# A nanobody against a leafhopper alpha-tubulin N-acetyltransferase

The most distinctive residue of this site is a lysine on one of the target's helices. Its long hydrocarbon stem can support nonpolar side chains, while its charged tip can pair with an acid. The target is alpha-tubulin N-acetyltransferase from Cicadellidae, the leafhoppers, and the binder is a nanobody of 113 residues. All structures and binding effects described here were computed and are not experimental findings.

Target sequence: MEFRFNVNDIFKSTISKINHALLPSDFSGDRRNASHSAALVANIIDAMGYASAKAQDLQHPITSADKLRNIDHTVYLMIEPEDNDGKGSVVGLLKIGVKNLFLFDETGMVHEMKSLCILDFYVHESKQRSGYGKKLYDYMLHDKEISPCKLAIDRPSENFLSFLYKHYGLAKIYPQTNNFVLFEGFFGNNTASTVSTKSYSSQGTPSHNEKNGHDCFDNSSVTSKTYSPNSYGRHNAVKPDDTMGKILGWLSPVQLGRQFHVSMSSHTALW

Starting nanobody: QVQLVESGGGLVQPGRSLRLSCAASGYTIRFSAMAWYRQAPGKQRELVASISFFDRTKYADSVKGRFTISRDNGKNTVYLQMNSLKPEDTAVYYCNVPRRDYWGQGTQVTVSS

Co-folded model of the target and the binder:
Amino acid sequence: MEFRFNVNDIFKSTISKINHALLPSDFSGDRRNASHSAALVANIIDAMGYASAKAQDLQHPITSADKLRNIDHTVYLMIEPEDNDGKGSVVGLLKIGVKNLFLFDETGMVHEMKSLCILDFYVHESKQRSGYGKKLYDYMLHDKEISPCKLAIDRPSENFLSFLYKHYGLAKIYPQTNNFVLFEGFFGNNTASTVSTKSYSSQGTPSHNEKNGHDCFDNSSVTSKTYSPNSYGRHNAVKPDDTMGKILGWLSPVQLGRQFHVSMSSHTALW
Amino acid sequence: QVQLVESGGGLVQPGRSLRLSCAASGYTIRFSAMAWYRQAPGKQRELVASISFFDRTKYADSVKGRFTISRDNGKNTVYLQMNSLKPEDTAVYYCNVPRRDYWGQGTQVTVSS
Repeated sequence: MEFRFNVNDIFKSTISKINHALLPSDFSGDRRNASHSAALVANIIDAMGYASAKAQDLQHPITSADKLRNIDHTVYLMIEPEDNDGKGSVVGLLKIGVKNLFLFDETGMVHEMKSLCILDFYVHESKQRSGYGKKLYDYMLHDKEISPCKLAIDRPSENFLSFLYKHYGLAKIYPQTNNFVLFEGFFGNNTASTVSTKSYSSQGTPSHNEKNGHDCFDNSSVTSKTYSPNSYGRHNAVKPDDTMGKILGWLSPVQLGRQFHVSMSSHTALW
Repeated sequence: QVQLVESGGGLVQPGRSLRLSCAASGYTIRFSAMAWYRQAPGKQRELVASISFFDRTKYADSVKGRFTISRDNGKNTVYLQMNSLKPEDTAVYYCNVPRRDYWGQGTQVTVSS
């Protein structure tokens, strides 16, 4: 996404971390420069949030400057410095936040816990299929010091699920009643972001999560197996129709509109 | 605190090769652009090579085809392989994070018979 101003004057890094102050975390400048830069960042966030919502076929943006001012979330913005005759372009958006959730594990036990959530994820259509989504997501994983399986995903599209499977081996899915999706290894004892929590079985028996074991990148625990709880099949991590979702994720918007008669999911443009 | 430490400079004969290293601490090069600059006596500091966050490389015309920038993210180190060295390559070589005020102290390269 191109702007009439030079985005390189605001963002000194290819990926910038932005909170409620609407400034890069590495911002250095006087109060007047801060006010001006925050106004430009607000315009960037609103434009990218609108593009994300449109690509997801949403009525309202998940991400906007006004929403970010009023909540303790983090937005990662990715730029291409050389685009737009050297003025740069904004090519990626990733929004995260901590939420207190009631989450069910595979045994039916309920956990009340603060979890880091993926709330919005968008790569500009001009930069899809170029690895930009993976680079942005990898930056977030590094910055938060967290394994991919330890994130709770708010209403992921089939394309986003395919992205997570392809790049991080996340195949086994645990859908939640609150529309979040978890992966195998989320409730493992080896997590940097999970703190002590109260845990209840679905029968009302409390239990405590221990902080031991391995993260989801341990070669002994990470497999690309589809979870099916029984022949009634609650879910598969990679549905047969996910092939169309994966294809849609790999095609340009023009190719997508000409080659397939399928409706895009609300999350198709997340990557 | 960010530190960039260059090494691998020295005195070499024309036509020989050197490999410069820049070890970073307090800064993760995996998620950044990195660059090599040089400054010859009595001249302005000039860009020699850069590698973008997206792994795109650029070279000054005077070194294109002879020099190669690369990085090892596991060692948090960026490299400049300098082949077919010429007397005109004599300079102090600096490691830099583009558009940031992070510079190494430099390493001397002297190409002389």

Numbering runs sequentially along each chain and follows no antibody scheme. The lysine is the target's Lys135, which shares a helical face with Tyr132, Asp138, Tyr139 and His142. Beside it lie strand residues Ile15 and Met78 and loops carrying Lys12, Thr14 and Glu82. Every substitution below was made in the nanobody, and each design was built from and compared with the best design so far.

## CDR2 and the surface around Lys135

The first design carried Phe53→Trp in CDR2, where the phenylalanine had rested against the target's Thr14, Ile15 and Lys135. Predicted binding was much weaker, and the complex could not be modelled with confidence. Tryptophan keeps the aromatic character but adds a second ring, so the space between these residues may have been too tight for it.

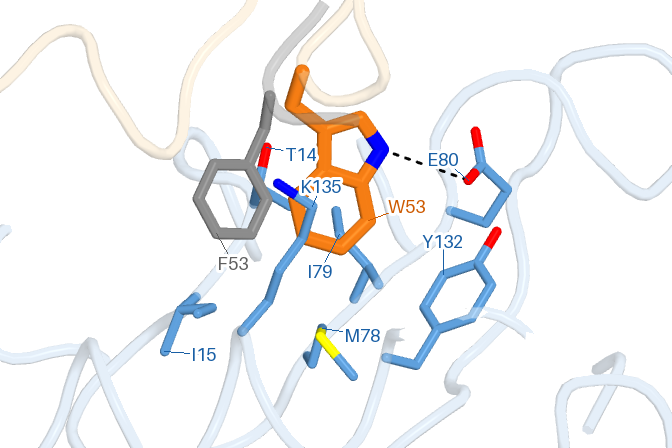
Phe53→Trp near Thr14, Ile15 and Lys135, with the old side chain in gray, the new one in orange and target residues in blue. In every panel, a dashed line is a polar contact in that particular model; the text counts only contacts that most of the models share.

Next came Thr28→His/Phe53→Ser/Phe54→Tyr. In CDR1, Thr28 had touched the target's His142. In CDR2, Phe53 lay on Thr14 and Ile15, and Phe54 spanned the target's Thr14, Met78, Glu80, Tyr132 and Lys135. The design was far inferior by the score and had no reliable placement. Serine removes most of the nonpolar surface at 53 and tyrosine adds a hydroxyl at 54, but the loss could not be assigned to any one substitution.

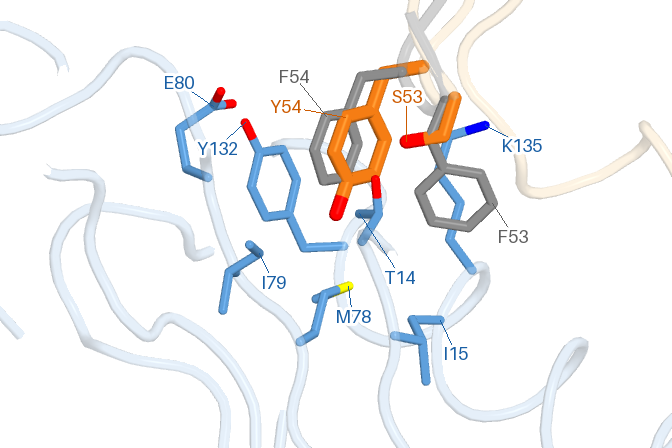
Phe53→Ser and Phe54→Tyr laid onto the earlier pose, near the target's Thr14, Met78, Tyr132 and Lys135.

Ala33→Ser altered a CDR1 residue that had no consistent contact with the target. Predicted affinity was essentially unchanged, and the alanine was kept. The serine stayed clear of the target too, which probably explains the indifference. Elsewhere, the nanobody's Arg56 gained a hydrogen bond to the target's Tyr132 without evident benefit.

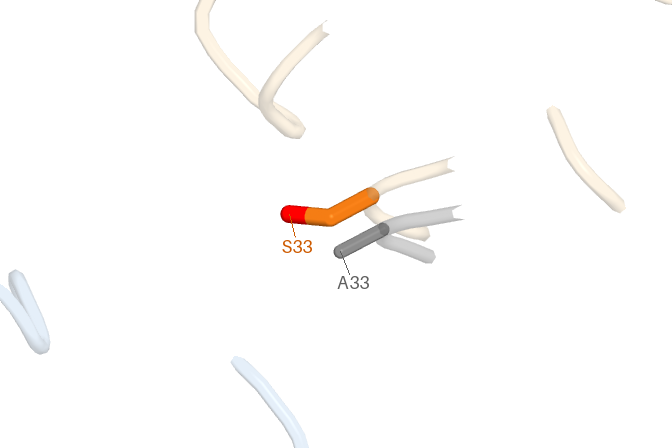
Ala33→Ser, with no target residue close enough to be drawn.

## The charged rim and its neighbours

Phe53→Gln/Arg56→Tyr/Arg99→Asn changed the ring over Thr14 and Ile15 along with two arginines. Arg56 had formed a salt bridge with the target's Glu80. Arg99, in CDR3, had hydrogen-bonded to the backbone of the target's Phe11 and lain against Lys12 and Pro81. Predicted affinity decreased sharply, and the binding mode became uncertain. Tyrosine cannot make the salt bridge, asparagine has much less reach than arginine, and glutamine makes position 53 polar; any of these could have contributed.

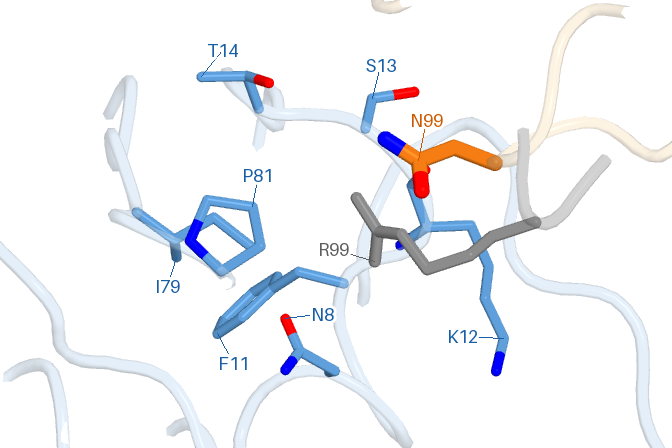
Arg99→Asn laid onto the earlier pose, beside the target's Phe11, Lys12 and Pro81.

Phe53→Met/Asp55→Tyr/Arg56→Tyr stayed within CDR2. Besides the phenylalanine on Thr14 and Ile15, it replaced the residues that had paired with the target's Lys135 and Glu80, respectively. The result was far inferior by the score, with no dependable model of the complex. Trading two neighbouring charges for bulky rings may have been responsible, so this was no clean test of methionine at 53.

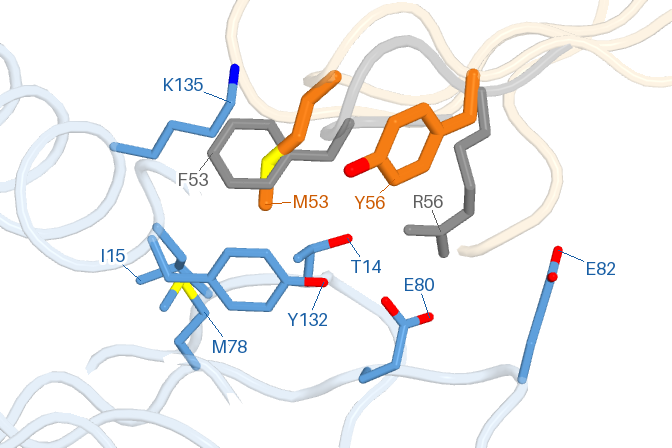
Phe53→Met and Arg56→Tyr laid onto the earlier pose, near the target's Thr14, Ile15, Glu80 and Lys135.

In Arg30→Leu/Phe54→Tyr/Lys58→Pro, the original Arg30 of CDR1 had bridged to the target's Asp138 while sitting near the like-charged Lys134. Phe54 had covered Met78 and Tyr132, and Lys58 had paired with the target's Glu82. Predicted binding became much weaker, and the nanobody's position was left unresolved. Two salt bridges were no longer possible, and proline may also have distorted the backbone after the CDR2 turn.

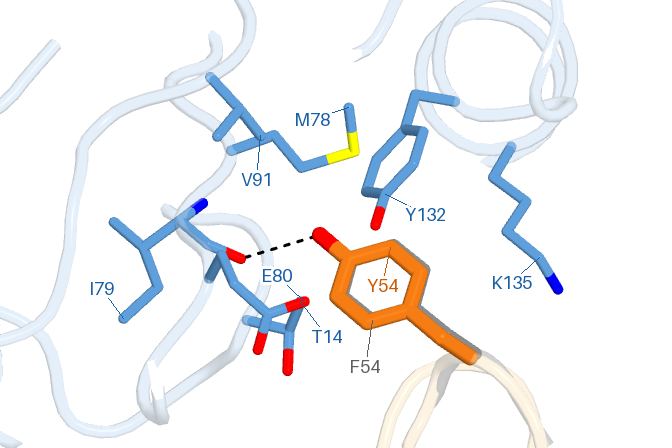
Phe54→Tyr among the target's Thr14, Met78, Glu80, Tyr132 and Lys135.

Arg30→Lys/Phe53→Ile/Arg99→Tyr involved all three CDRs, replacing the partner of the target's Asp138, the ring on Thr14 and Ile15, and the hydrogen-bond donor to Phe11. Predicted affinity decreased, though less severely than with the preceding triple substitutions. The geometry was again too uncertain to yield contacts. Lysine preserves the charge at 30 and isoleucine keeps 53 nonpolar, which may have limited the damage.

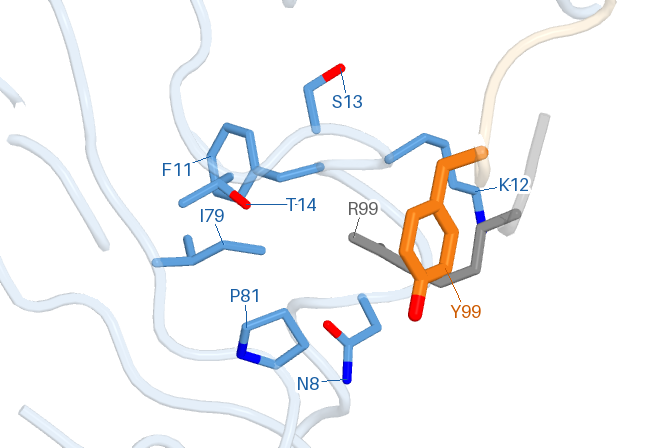
Arg99→Tyr near the target's Asn8, Phe11, Lys12 and Pro81.

Arg100→Lys was a single substitution in CDR3. The arginine had leaned on the target's Lys12, hydrogen-bonded to Ser13 and formed a salt bridge with Asp26. The design was about level by the score, so the starting nanobody remained the best design so far. Lysine retained both polar interactions and lost only the packing against Lys12, suggesting that either long, positive side chain could serve here.

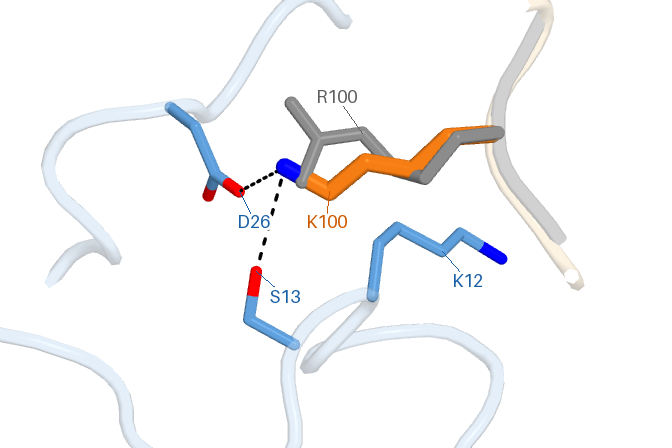
Arg100→Lys with the target's Lys12, Ser13 and Asp26, the old binder laid onto the new pose.

Thr28→Tyr/Phe53→Asp/Asp55→Arg replaced the threonine on the target's His142, the ring on Thr14 and Ile15, and the acid paired with Lys135. There was a large decrease in predicted affinity, and no convincing arrangement of the two proteins emerged. Aspartate would put a charge into a largely nonpolar contact, and arginine would face a lysine with the same charge. Both are plausible causes, although neither was tested alone.

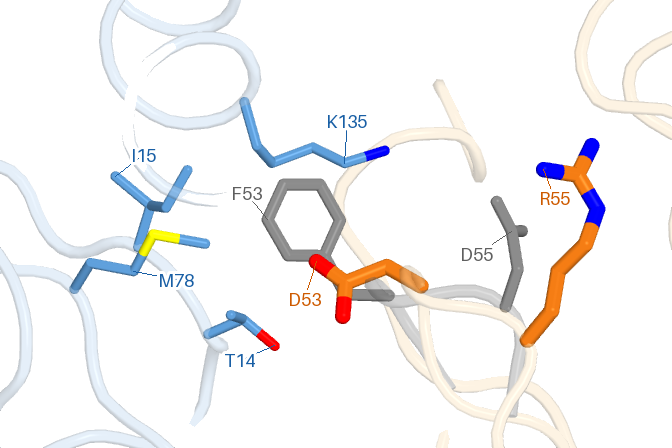
Phe53→Asp and Asp55→Arg near the target's Thr14, Ile15, Met78 and Lys135.

## Packing along the helix

Phe54→Asn changed only the ring that had stretched from the target's Thr14, Met78 and Glu80 across to Tyr132 and Lys135. Predicted binding was much weaker, with no trustworthy structure for the complex. A short, polar amide probably could not cover the nonpolar surface offered by a methionine, a tyrosine and the lysine's stem.

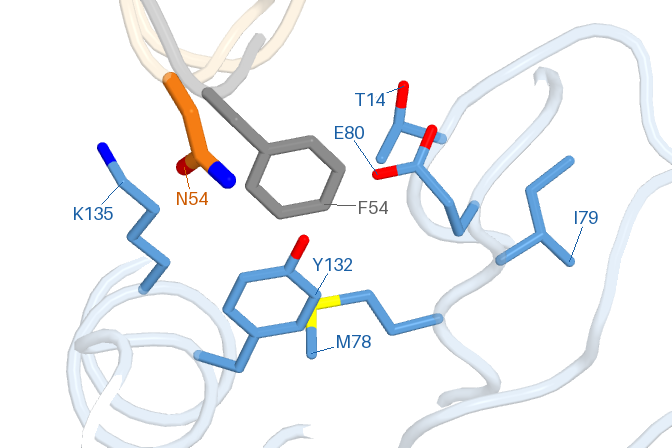
Phe54→Asn laid onto the earlier pose, among the target's Thr14, Met78, Tyr132 and Lys135.

Phe31→Met addressed CDR1, where the phenylalanine had sat against the target's Asp138, Tyr139 and His142. This design was far inferior by the score, and its placement was uncertain. Since methionine is also nonpolar, the result suggests that this part of the helix favored a flat, rigid ring beside its own tyrosine and histidine.

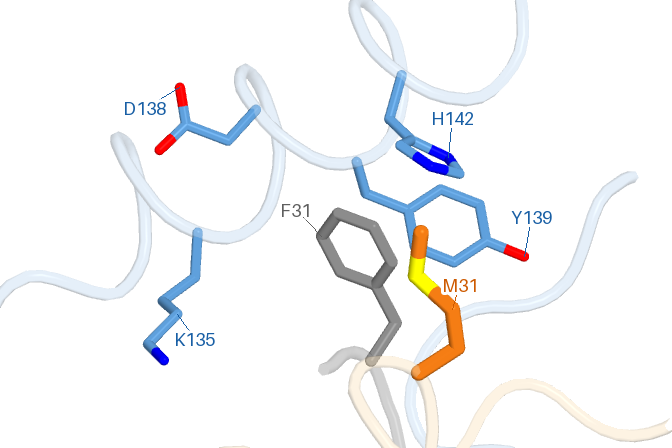
Phe31→Met beside the target's Lys135, Asp138, Tyr139 and His142.

Phe54→Trp/Arg56→Leu/Arg99→Asp replaced the ring over the target's Met78 and Tyr132, the partner of Glu80, and the arginine reaching the Phe11 backbone. Predicted affinity decreased greatly, and no well-defined complex was obtained. Tryptophan may have been too large, leucine cannot pair with an acid, and aspartate cannot donate arginine's hydrogen bond. Their separate effects remained unknown.

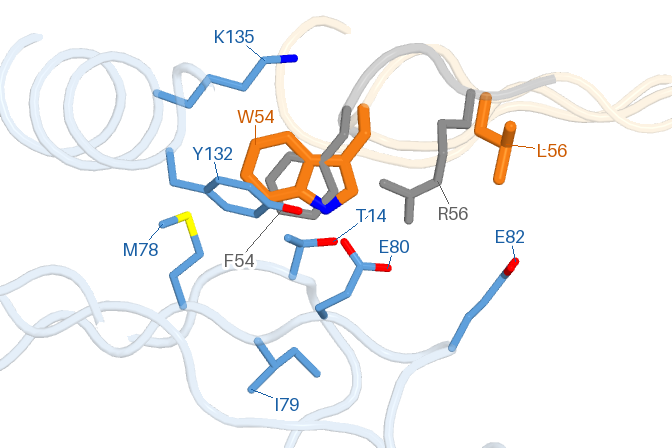
Phe54→Trp and Arg56→Leu near the target's Met78, Glu80, Tyr132 and Lys135.

Phe53→Val/Phe54→Met/Arg100→Lys exchanged both CDR2 rings, which had flanked the target's Thr14 and Lys135, together with the arginine paired with Asp26. Predicted binding was much stronger. This became the best design so far, and all three substitutions were carried forward.

Val53 touched the target's Thr14 and Lys135 but no longer Ile15, while Met54 lay against Gly131, Tyr132 and Lys135. Lys100 held the arginine's contacts with Lys12, Ser13 and Asp26. Elsewhere in the nanobody, Phe31 gained packing on Lys135, and Lys58 on Glu82. Because Arg100→Lys had been neutral alone, the CDR2 pair was the likelier source of the gain, though its two members were not separated. Slimmer nonpolar side chains may have let the nanobody settle more snugly against the helix.

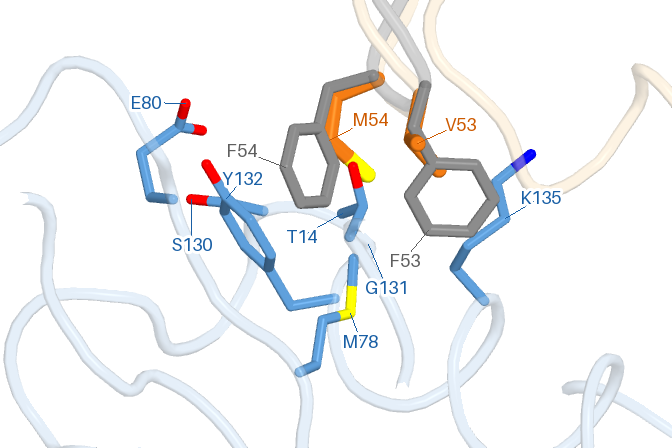
Phe53→Val and Phe54→Met near the target's Thr14, Gly131, Tyr132 and Lys135.

## Where CDR1 and CDR2 meet the helix

On this new background, Thr28→Pro/Val53→Phe/Met54→Phe replaced a threonine now hydrogen-bonded to the target's His142 and the two residues lying against Lys135. The design was far inferior by the score. Both phenylalanines resumed their original contacts and the nanobody's Asp55 regained its salt bridge with Lys135. However, Pro28 had no lasting contact, and the nanobody's Arg30 lost its interactions with Asp138 and its proximity to Lys134. The result fitted a preference for the slimmer pair, but proline may also have displaced CDR1.

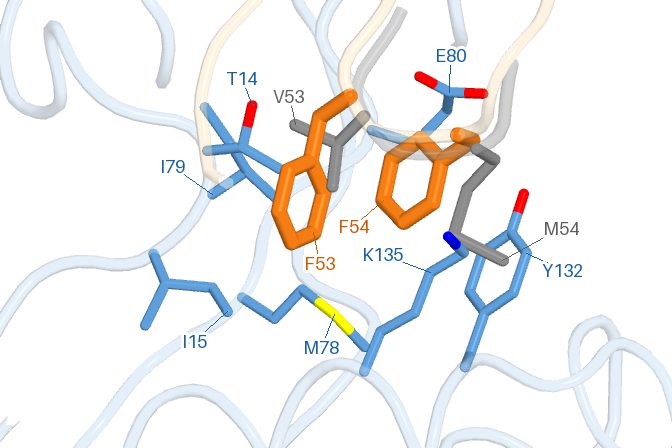
Val53→Phe and Met54→Phe near the target's Thr14, Ile15, Met78, Tyr132 and Lys135.

Met54→Asn replaced the side chain resting on the target's Gly131, Tyr132 and Lys135. Predicted affinity decreased steeply, and the model no longer placed the nanobody with confidence. Asparagine had now fared badly in place of both phenylalanine and methionine, suggesting that this position needed nonpolar surface and some reach, beyond simply being smaller than a ring.

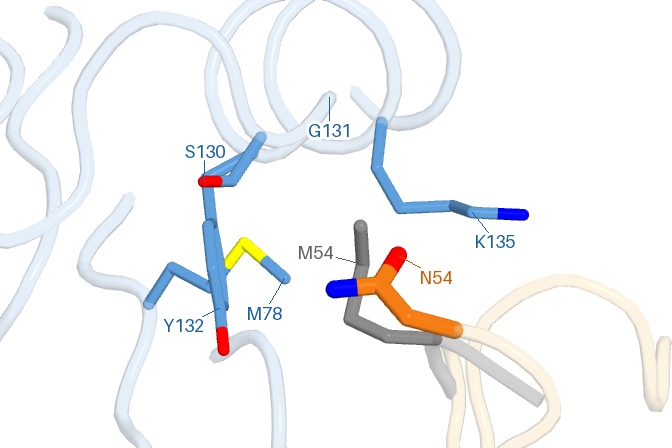
Met54→Asn laid onto the earlier pose, near the target's Met78, Gly131, Tyr132 and Lys135.

Arg30→Glu reversed a charge in CDR1. The arginine had packed and formed a salt bridge against the target's Asp138, while lying close to the positive Lys134. Predicted binding was stronger, and the substitution was kept. Glu30 formed a salt bridge with the target's Lys135, although it now sat near the like-charged Asp138. Each residue thus had one attraction and one repulsion, and the contacts alone did not explain the preference. Pairing with Lys135, already held by nonpolar neighbours, may have been the more valuable interaction.

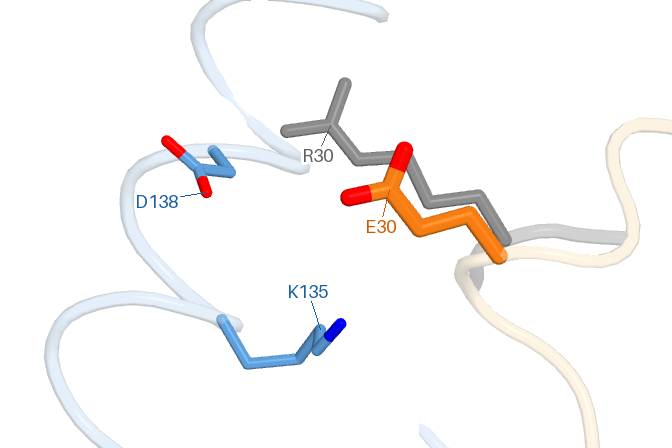
Arg30→Glu with the target's Lys135 and Asp138.

## What the target wants from a binder

The best design overall carried Arg30→Glu/Phe53→Val/Phe54→Met/Arg100→Lys. It was far superior to the start by the score, and its interface was modelled with confidence.

Final nanobody: QVQLVESGGGLVQPGRSLRLSCAASGYTIEFSAMAWYRQAPGKQRELVASISVMDRTKYADSVKGRFTISRDNGKNTVYLQMNSLKPEDTAVYYCNVPRKDYWGQGTQVTVSS

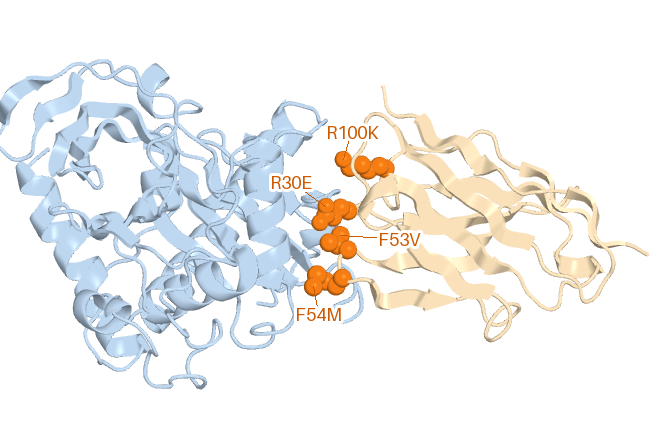
The final complex, with the target in pale blue, the nanobody in pale orange and the side chains that differ from the start as orange spheres.

The predictions favor a binder that surrounds the target's Lys135, packing against it with Phe31, Val53 and Met54 and meeting its charge with Glu30. Position 31 appears to need an aromatic ring beside the target's Tyr139 and His142. Positions 53 and 54 did best as a compact nonpolar residue on Thr14 and a flexible one reaching Met78, Gly131 and Tyr132.

At the rim, the favored design kept Thr28 hydrogen-bonded to the target's His142, Lys58 paired with Glu82, and Arg99 hydrogen-bonded to Asn8 and the Phe11 backbone. None of these three was varied alone, so their individual importance is less certain. Position 100 accepted either lysine or arginine opposite the target's Ser13 and Asp26.

The predictions argue most directly against tryptophan at 53, asparagine at 54 and methionine at 31. Combinations that made 53 polar, enlarged the ring at 54 or removed several salt bridges also fared poorly. Overall, they favor modestly sized nonpolar side chains in CDR2, a ring in CDR1, and complementary charges around them.